Replacements in a nanobody against the TAS1 carrier domain

The target is the carrier domain of the hybrid PKS-NRPS synthetase TAS1 from Gloeophyllum trabeum.

Target sequence: SASPAITSAVTRIWQDILGTKGLITTSDNFFDLGGNSLSANKLATQLRSEFSSSNITVLDIFSSPTIQGQVDLLCGSE

Starting nanobody, numbered sequentially along the chain: QVQLVESGGGLVQVGGSLRLSCVVSGSITNPTILGWYRQAPGKRREMVADIFISGYAYYAGSVKGRFTISRDNAKKTSYLQMNNVKPEDTGVYYCRLWQRRDYWGQGTQVTVSS

Backbone model:
């Protein structure tokens, strides 16, 4: 399971990339909130920067497009 | 081998300030999440703050606005600036590193006196 800190960090990265300070739930879909292939690539890059042991890719963003899914990938790969 | 060494604990008066430091030594080049947890007598160890490589910080509600976590990535060091301390902040403060698994320091005592 993910720690609240990791969930908070991923949420903040989404907010930065999507240009919103609005409420995002862990089940919201990145692409429903305005994400696209360019921002998904940026998201994968920023997640790799924050989680130095992670190999998360843009394909992972498409296949796991929620905060919860991405947090699970970041924590569960350990 | 990975070691976490805390320093800066001690006695501080209510309303005062104290700064804790933690140095990560050993084979980890880029600590992912550095943090501080605390344990008061008779209580569970609780999260105080975590900080990510970019400087994103996450705080327990009880310390938000009073404590600030920061990090120096070149020195593999985290800092906890404790301002406006309260009696309930008394406890042993443990440095935490999350790098695929948790690593813990030995702890440093903080005692808030009136």
């Amino acid at each position: 399971s993910a720690s609240p800190a990791i969930t908070s960090a991923v949420t903040r990265i989404w907010q930065d990339i999507l240009g919103t300070k609005g409420l995002i739930t862990t089940s919201d879909n990145f692409f429903d909130l305005g994400g696209n292939s360019l921002s998904a690539n940026k998201l994968a890059t920023q997640l790799r920067s924050e989680f130095s042991s992670s190999n998360i890719t843009v394909l992972d963003i498409f296949s796991s497009p929620t905060i919860q899914g991405q947090v699970d990938l970041l924590c569960g790969s350990e | 081998q990975v070691q976490l060494v805390e320093s800066g604990g001690g006695l501080v008066q209510v309303g005062g300030s104290l700064r804790l430091s933690c140095v990560v030594s050993g084979s980890i080049t880029n600590p992912t999440i550095l943090g501080w947890y605390r344990q008061a007598p008779g209580k569970r160890r609780e999260m105080v703050a975590d900080i990510f490589i970019s400087g994103y910080a996450y705080y327990a509600g009880s310390v938000k606005g009073r404590f600030t976590i920061s990090r120096d990535n070149a020195k593999k060091t985290s800092y906890l600036q404790m301002n406006n301390v309260k009696p309930e902040d008394t406890g042993v403060y443990y440095c935490r590193l999350w790098q695929r698994r948790d690593y813990w320091g030995q702890g440093t005592q903080v005692t808030v006196s009136s």

Every judgment of binding here comes from scoring predicted structures, with nothing measured.

1. We begin with D50I in the binder's CDR2, which comes out far behind the starting design in the prediction. The aspartate rests against target A5, and with isoleucine the nanobody has no reliable placement. A hydrophobic residue might seem a natural partner for alanine, so that contact alone does not explain the loss.

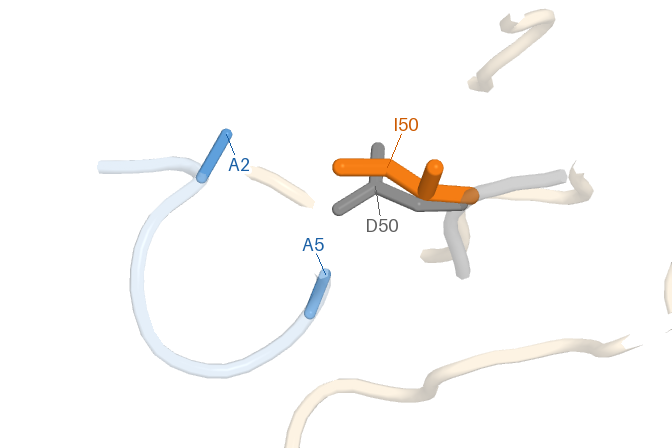
D50I with target A2 and A5, showing the old side chain in gray, the new one in orange and target residues in blue. These views use one predicted model apiece and draw its polar contacts as dashes; the description keeps to bonds found in a majority of the models.

2. Y56R, also in CDR2, gives a much poorer predicted binder. The tyrosine lies against target R12, while the arginine version yields no dependable complex. Putting one positive charge beside another is a plausible cause, as is losing the ring.

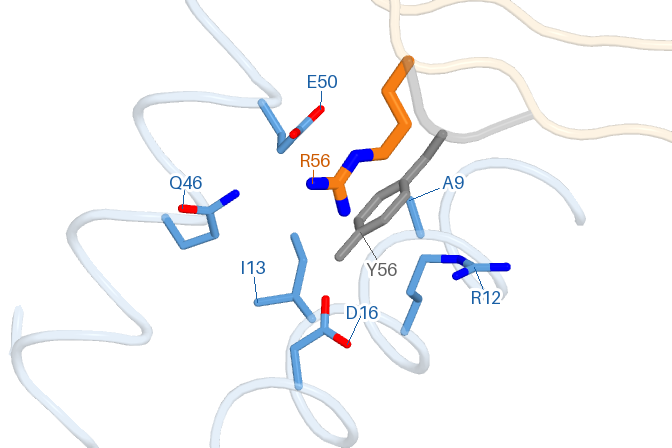
Y56R with target A9, R12, I13, D16, Q46 and E50.

3. In CDR3, W98K comes out about level by the score. The tryptophan only grazes target F51 and L74, and the lysine only grazes target I6, which may be why the replacement is tolerated. Binder T32 also loses its contact with target F51 and its hydrogen bond to target S52, at no evident net cost. The starting sequence remains the working design.

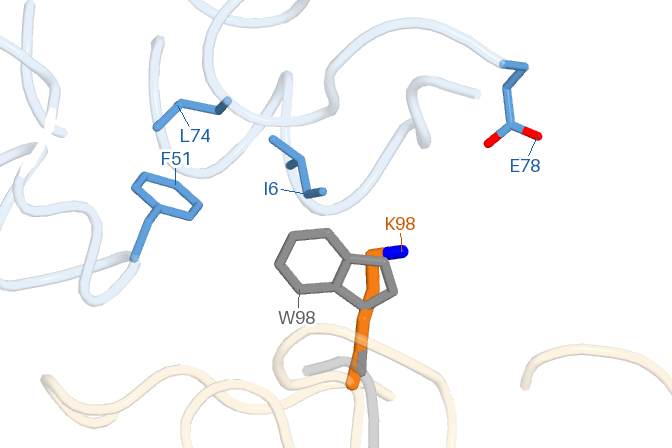
W98K with target I6, F51, L74 and E78.

4. Y56S+Y58D+R100Y, spanning CDR2 and CDR3, is far inferior by the score. Beforehand, binder Y56 meets target R12, binder Y58 covers target P4, A5 and S8, and binder R100 leans on target S53. Afterward the binding arrangement is uncertain. Stripping two rings from the target helix could be responsible, but the three effects cannot be separated.

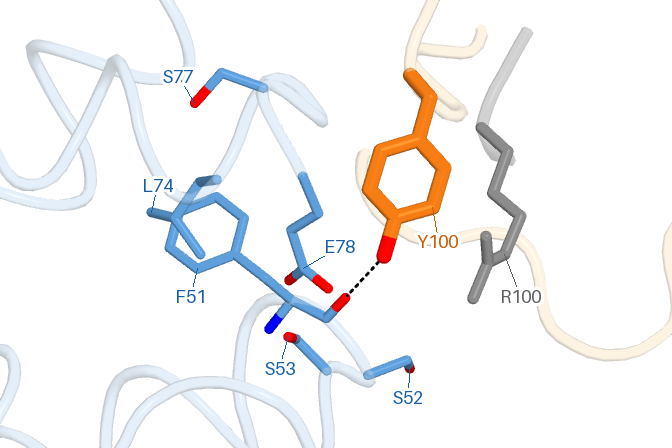
R100Y with target F51, S52, S53, L74, S77 and E78.

5. With S54T+Y56F+Y58V, all in CDR2, the design falls far behind in the prediction. Binder S54 hydrogen-bonds to target E50, and the tyrosines line the target helix from P4 to R12. Although threonine keeps a hydroxyl and phenylalanine keeps a ring, no trustworthy complex emerges. Valine is the biggest chemical departure, but we cannot assign it the blame.

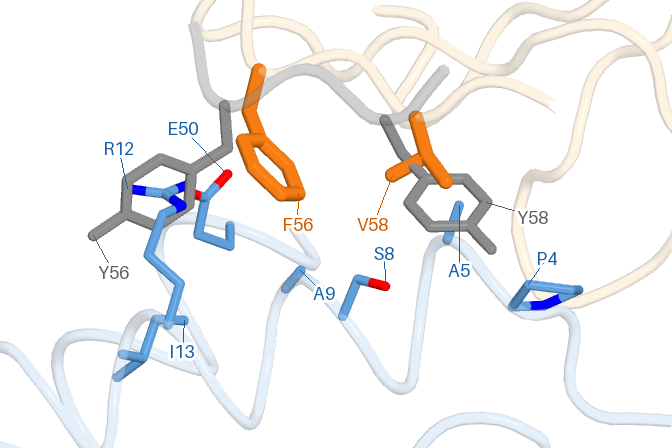
Y56F+Y58V with target P4, A5, S8, A9, R12, I13 and E50.

6. N30F+Y56S+Y58N makes a much poorer predicted binder. In the working design, the backbone of CDR1 residue N30 hydrogen-bonds to target S52, and the variant cannot be placed well enough to tell whether that bond survives. Once again both CDR2 tyrosines give way to small polar residues, so lost aromatic surface is a reasonable suspect.

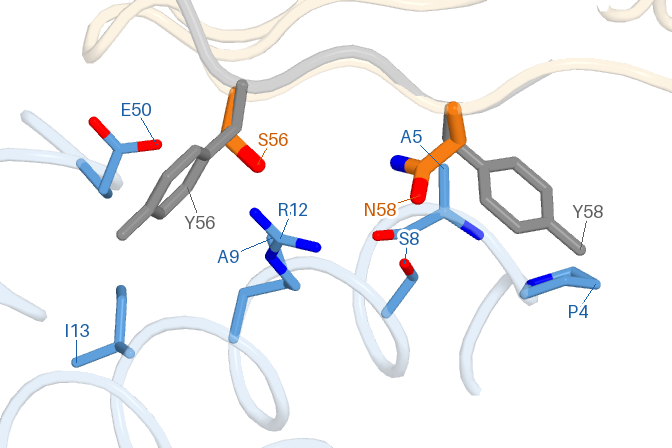
Y56S+Y58N, laid onto the earlier design's pose, with target P4, A5, S8, A9, R12, I13 and E50.

7. By the score, S54H in CDR2 is greatly inferior. The serine hydrogen-bonds to target E50. Histidine can donate such a bond in principle, yet the nanobody's position becomes uncertain, perhaps because a ring cannot fit where the short serine does.

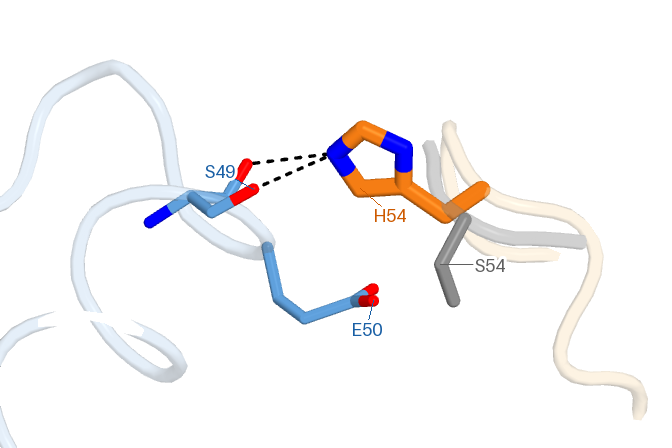
S54H with target S49 and E50.

8. P31L+T32S+I33M, in CDR1, comes out ahead in the prediction and becomes the working design. Binder P31 has no consistent contact, whereas leucine brushes target S52. Binder T32 rests on target F51 and hydrogen-bonds to S52, whereas serine only skims those two and E50. At binder position 33, contact shifts from target I6 to A2. These contacts do not clearly explain the gain, and no single replacement can claim it.

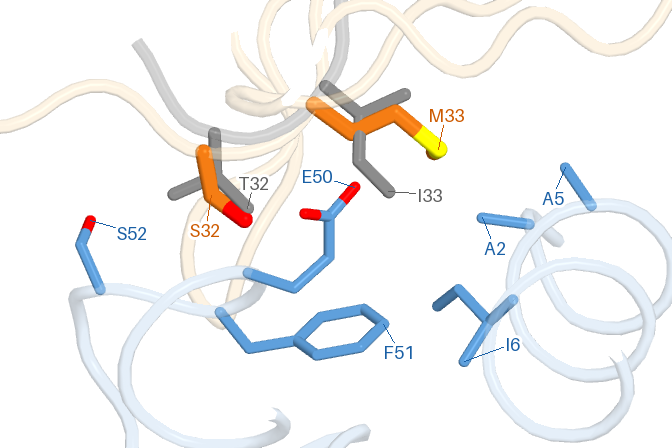
T32S+I33M with target A2, A5, I6, E50, F51 and S52.

9. D50L, in CDR2, is a far poorer predicted binder than the new working design. The aspartate still sits against target A5, and leucine, like isoleucine, leaves the complex unresolved. Two hydrophobic replacements faring alike suggest that the charge or compact shape of aspartate matters here.

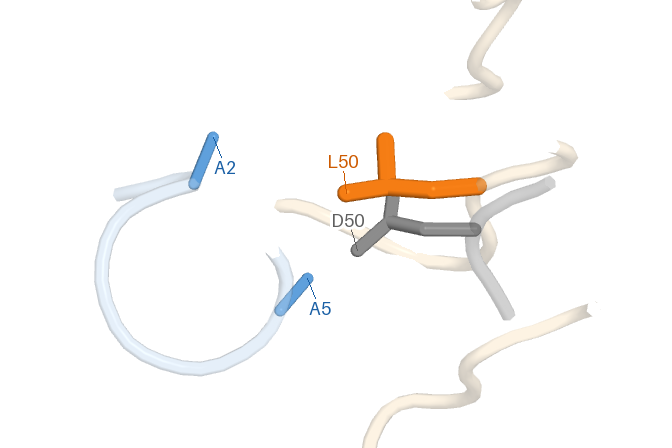
D50L with target A2 and A5.

10. On its own, Y58D lands far behind in the prediction. This CDR2 tyrosine spreads over target P4, A5 and S8, and with aspartate no convincing arrangement is found. Those small, uncharged helix residues probably suit a broad ring and offer little to compensate for burying a charge.

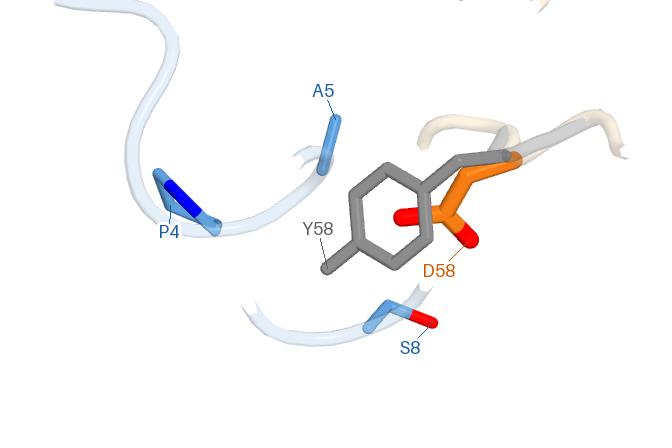
Y58D, laid onto the earlier design's pose, with target P4, A5 and S8.

11. I53S, in CDR2, is inferior by a wide margin in the score. The isoleucine makes only glancing contact with target S49, E50 and S52, yet the serine version has no reliable placement. Such light contacts hardly account for the loss. One possibility is that serine leaves the loop too flexible to position its neighbors.

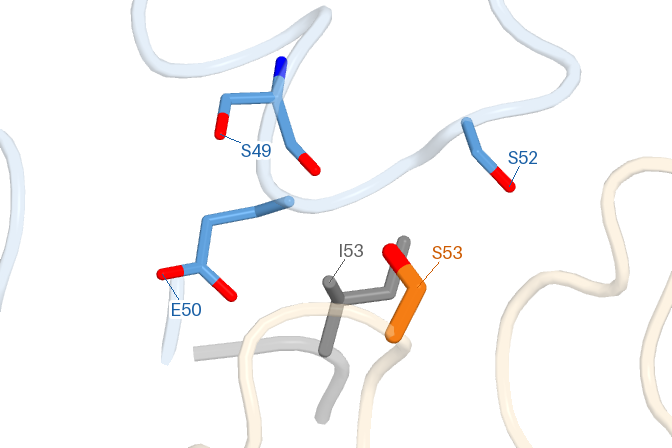
I53S with target S49, E50 and S52.

12. The CDR3 replacement Q99F produces a much poorer predicted binder. Glutamine lies against S53 in a target loop, while phenylalanine leaves the binding mode in doubt. A flexible polar side chain may suit that serine-bearing loop better than a rigid hydrophobic ring does.

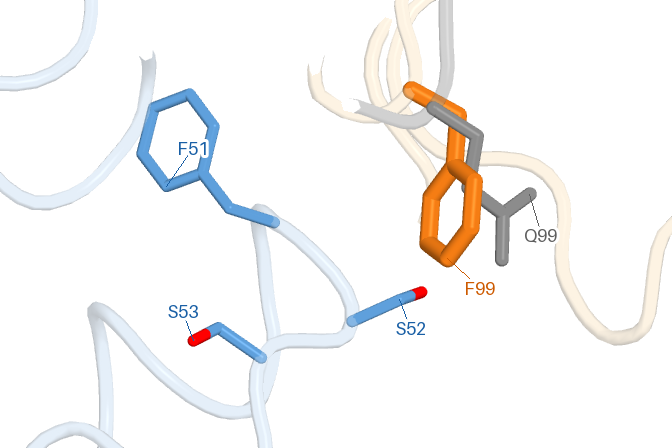
Q99F with target F51, S52 and S53.

13. The prediction puts S54Y, in CDR2, far behind. In the working design this serine hydrogen-bonds to target E50 through both backbone and side chain. Tyrosine carries its hydroxyl much farther out and gives no credible complex. Together with the histidine result, this suggests that the position needs a small residue.

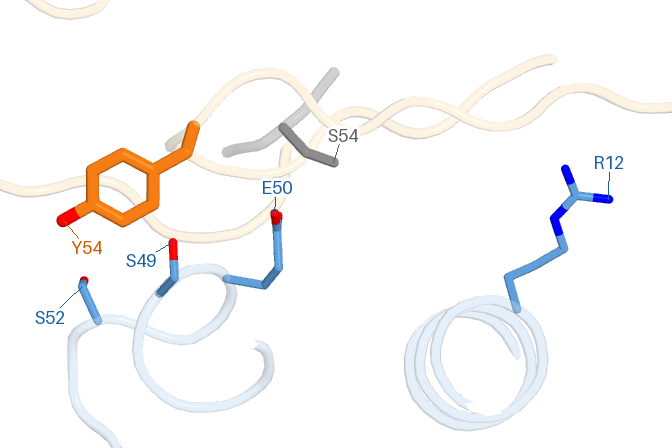
S54Y with target R12, S49, E50 and S52.

14. Y56H, in CDR2, is far inferior by the score. The tyrosine now hydrogen-bonds to target S8 and lies along S8, A9 and R12, whereas the histidine variant cannot be placed with confidence. The smaller ring probably cannot both cover that stretch of helix and reach the hydrogen-bond partner.

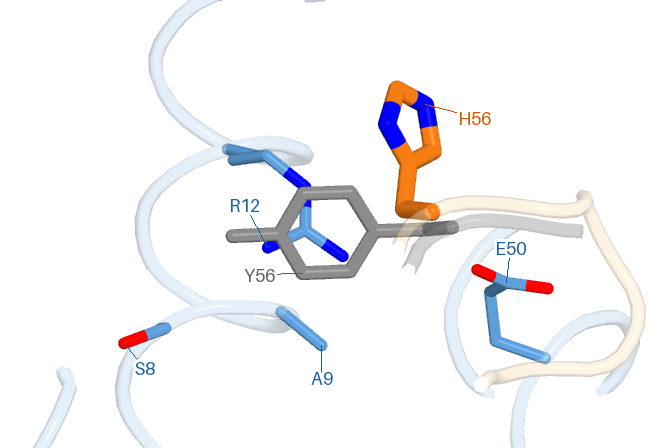
Y56H with target S8, A9, R12 and E50.

15. With F52V in CDR2, we get a much poorer predicted binder. The phenylalanine bridges two parts of the target, A5, I6 and A9 on one side and E50 and F51 on the other. With valine the complex is ill defined. Valine is still hydrophobic, but is likely too short to span the gap.

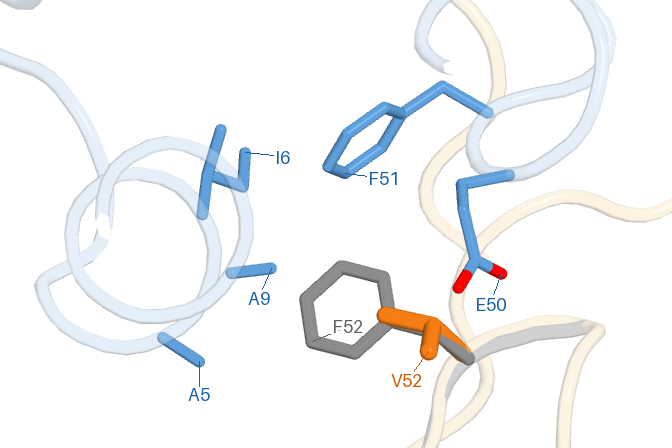
F52V with target A5, I6, A9, E50 and F51.

16. I53P, in CDR2, is superior by the score and joins the CDR1 replacements in the working design. Where isoleucine only skims target S49, E50 and S52, proline settles against E50. Its ring also restricts the backbone, which may steady binder F52 and S54 on either side. That reading fits the loss seen with the more flexible serine.

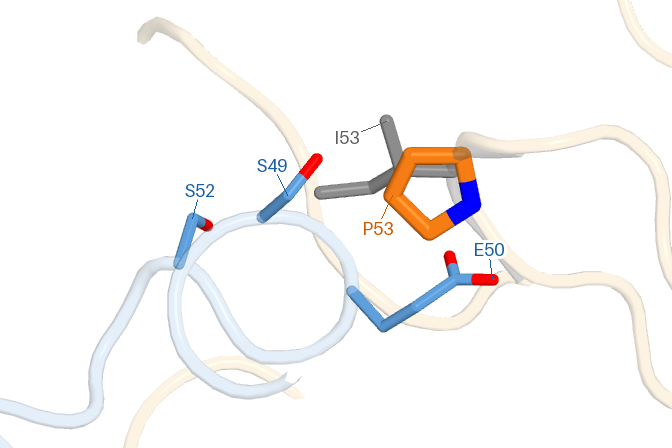
I53P with target S49, E50 and S52.

17. M33I+P53K+Q99F, with a replacement in each CDR, comes out far behind in the prediction. Binder M33 by now contacts target I6, as does the isoleucine replacing it. Lysine trades the proline's contact with target E50 for a hydrogen bond to target S52. Binder Q99 gives up its own hydrogen bond to S52, and phenylalanine lies against target S52 and S53 instead. The backbone bond from binder N30 to target S52 also disappears. Q99F is a suspect, given its effect alone, but the other replacements may contribute.

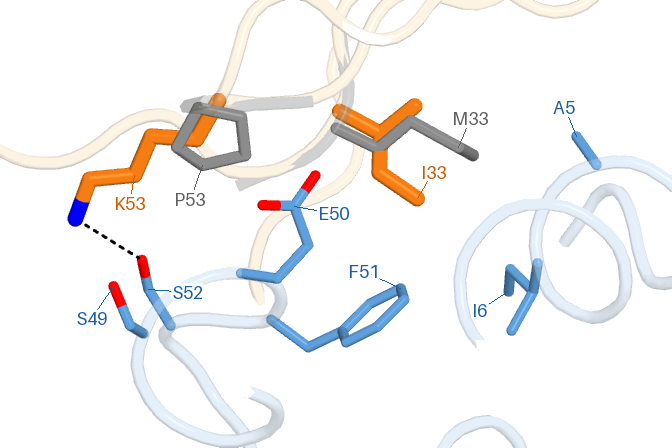
M33I+P53K with target A5, I6, S49, E50, F51 and S52.

18. By the score, F52L in CDR2 is greatly inferior. The phenylalanine still touches target A5, I6, A9, E50 and F51, and leucine yields no dependable arrangement. Leucine reaches farther than valine and still fares badly, so the size and flat face of the ring appear to matter beyond simple hydrophobicity.

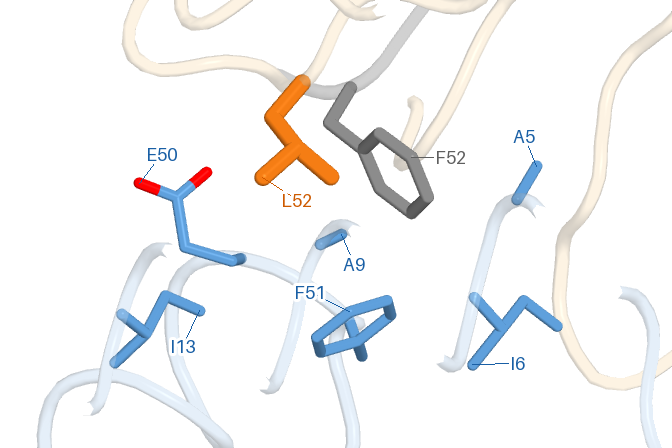
F52L with target A5, I6, A9, I13, E50 and F51.

19. P53R, in CDR2, is a poorer predicted binder, so proline stays. Arginine hydrogen-bonds to the backbone of target S49, in place of the proline's contact with target E50. The new bond apparently does not repay the lost packing or loop rigidity.

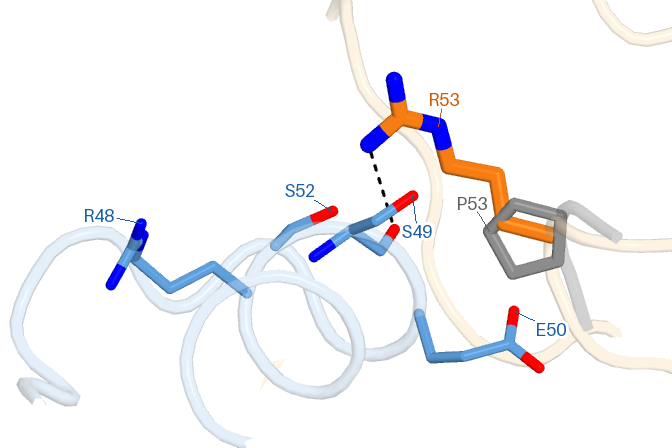
P53R with target R48, S49, E50 and S52.

The best design overall carries P31L+T32S+I33M+I53P. It comes out far ahead of the starting nanobody in the prediction, and its interface is modelled with moderate confidence.

Final sequence: QVQLVESGGGLVQVGGSLRLSCVVSGSITNLSMLGWYRQAPGKRREMVADIFPSGYAYYAGSVKGRFTISRDNAKKTSYLQMNNVKPEDTGVYYCRLWQRRDYWGQGTQVTVSS

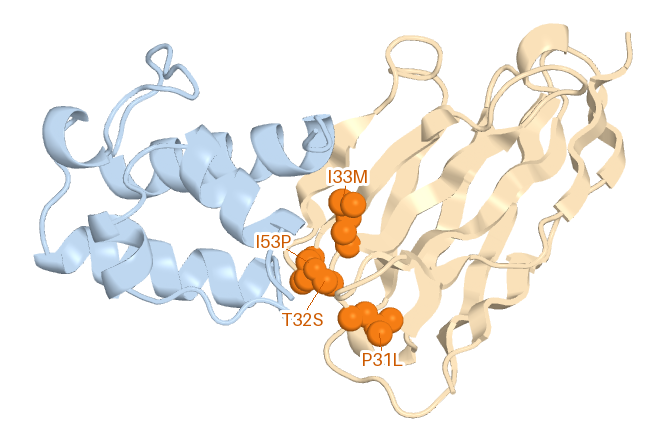
The whole final complex, with the target in pale blue, the binder in pale orange and the side chains of P31L+T32S+I33M+I53P as orange spheres.

So what does this target want from a binder? The predictions favor an interface carried by CDR2, with aromatic side chains along the target helix from P4 to R12. Binder F52 links that helix to target E50 and F51, binder Y56 combines ring contact with a hydrogen bond to target S8, and binder Y58 covers target P4, A5 and S8. Around those rings, the predictions favor aspartate at binder position 50, proline at 53, and a small hydrogen-bonding serine at 54, facing target E50.

In CDR1 they favor L31, S32 and M33 as a set, with S32 finally bonding to the backbone of target E50 and M33 resting on target I6. The target loop has polar partners: the binder's N30 backbone and Q99 hydrogen-bond to target S52, and binder R100 lies against target S53. Binder W98 ends up against target F51 and L74, although lysine is tolerated there in the starting design.

On the binder, the predictions argue against hydrophobic replacements at 50, aliphatic ones at 52, serine or a long basic residue at 53, bulky rings at 54, arginine or histidine at 56, aspartate at 58 and phenylalanine at 99.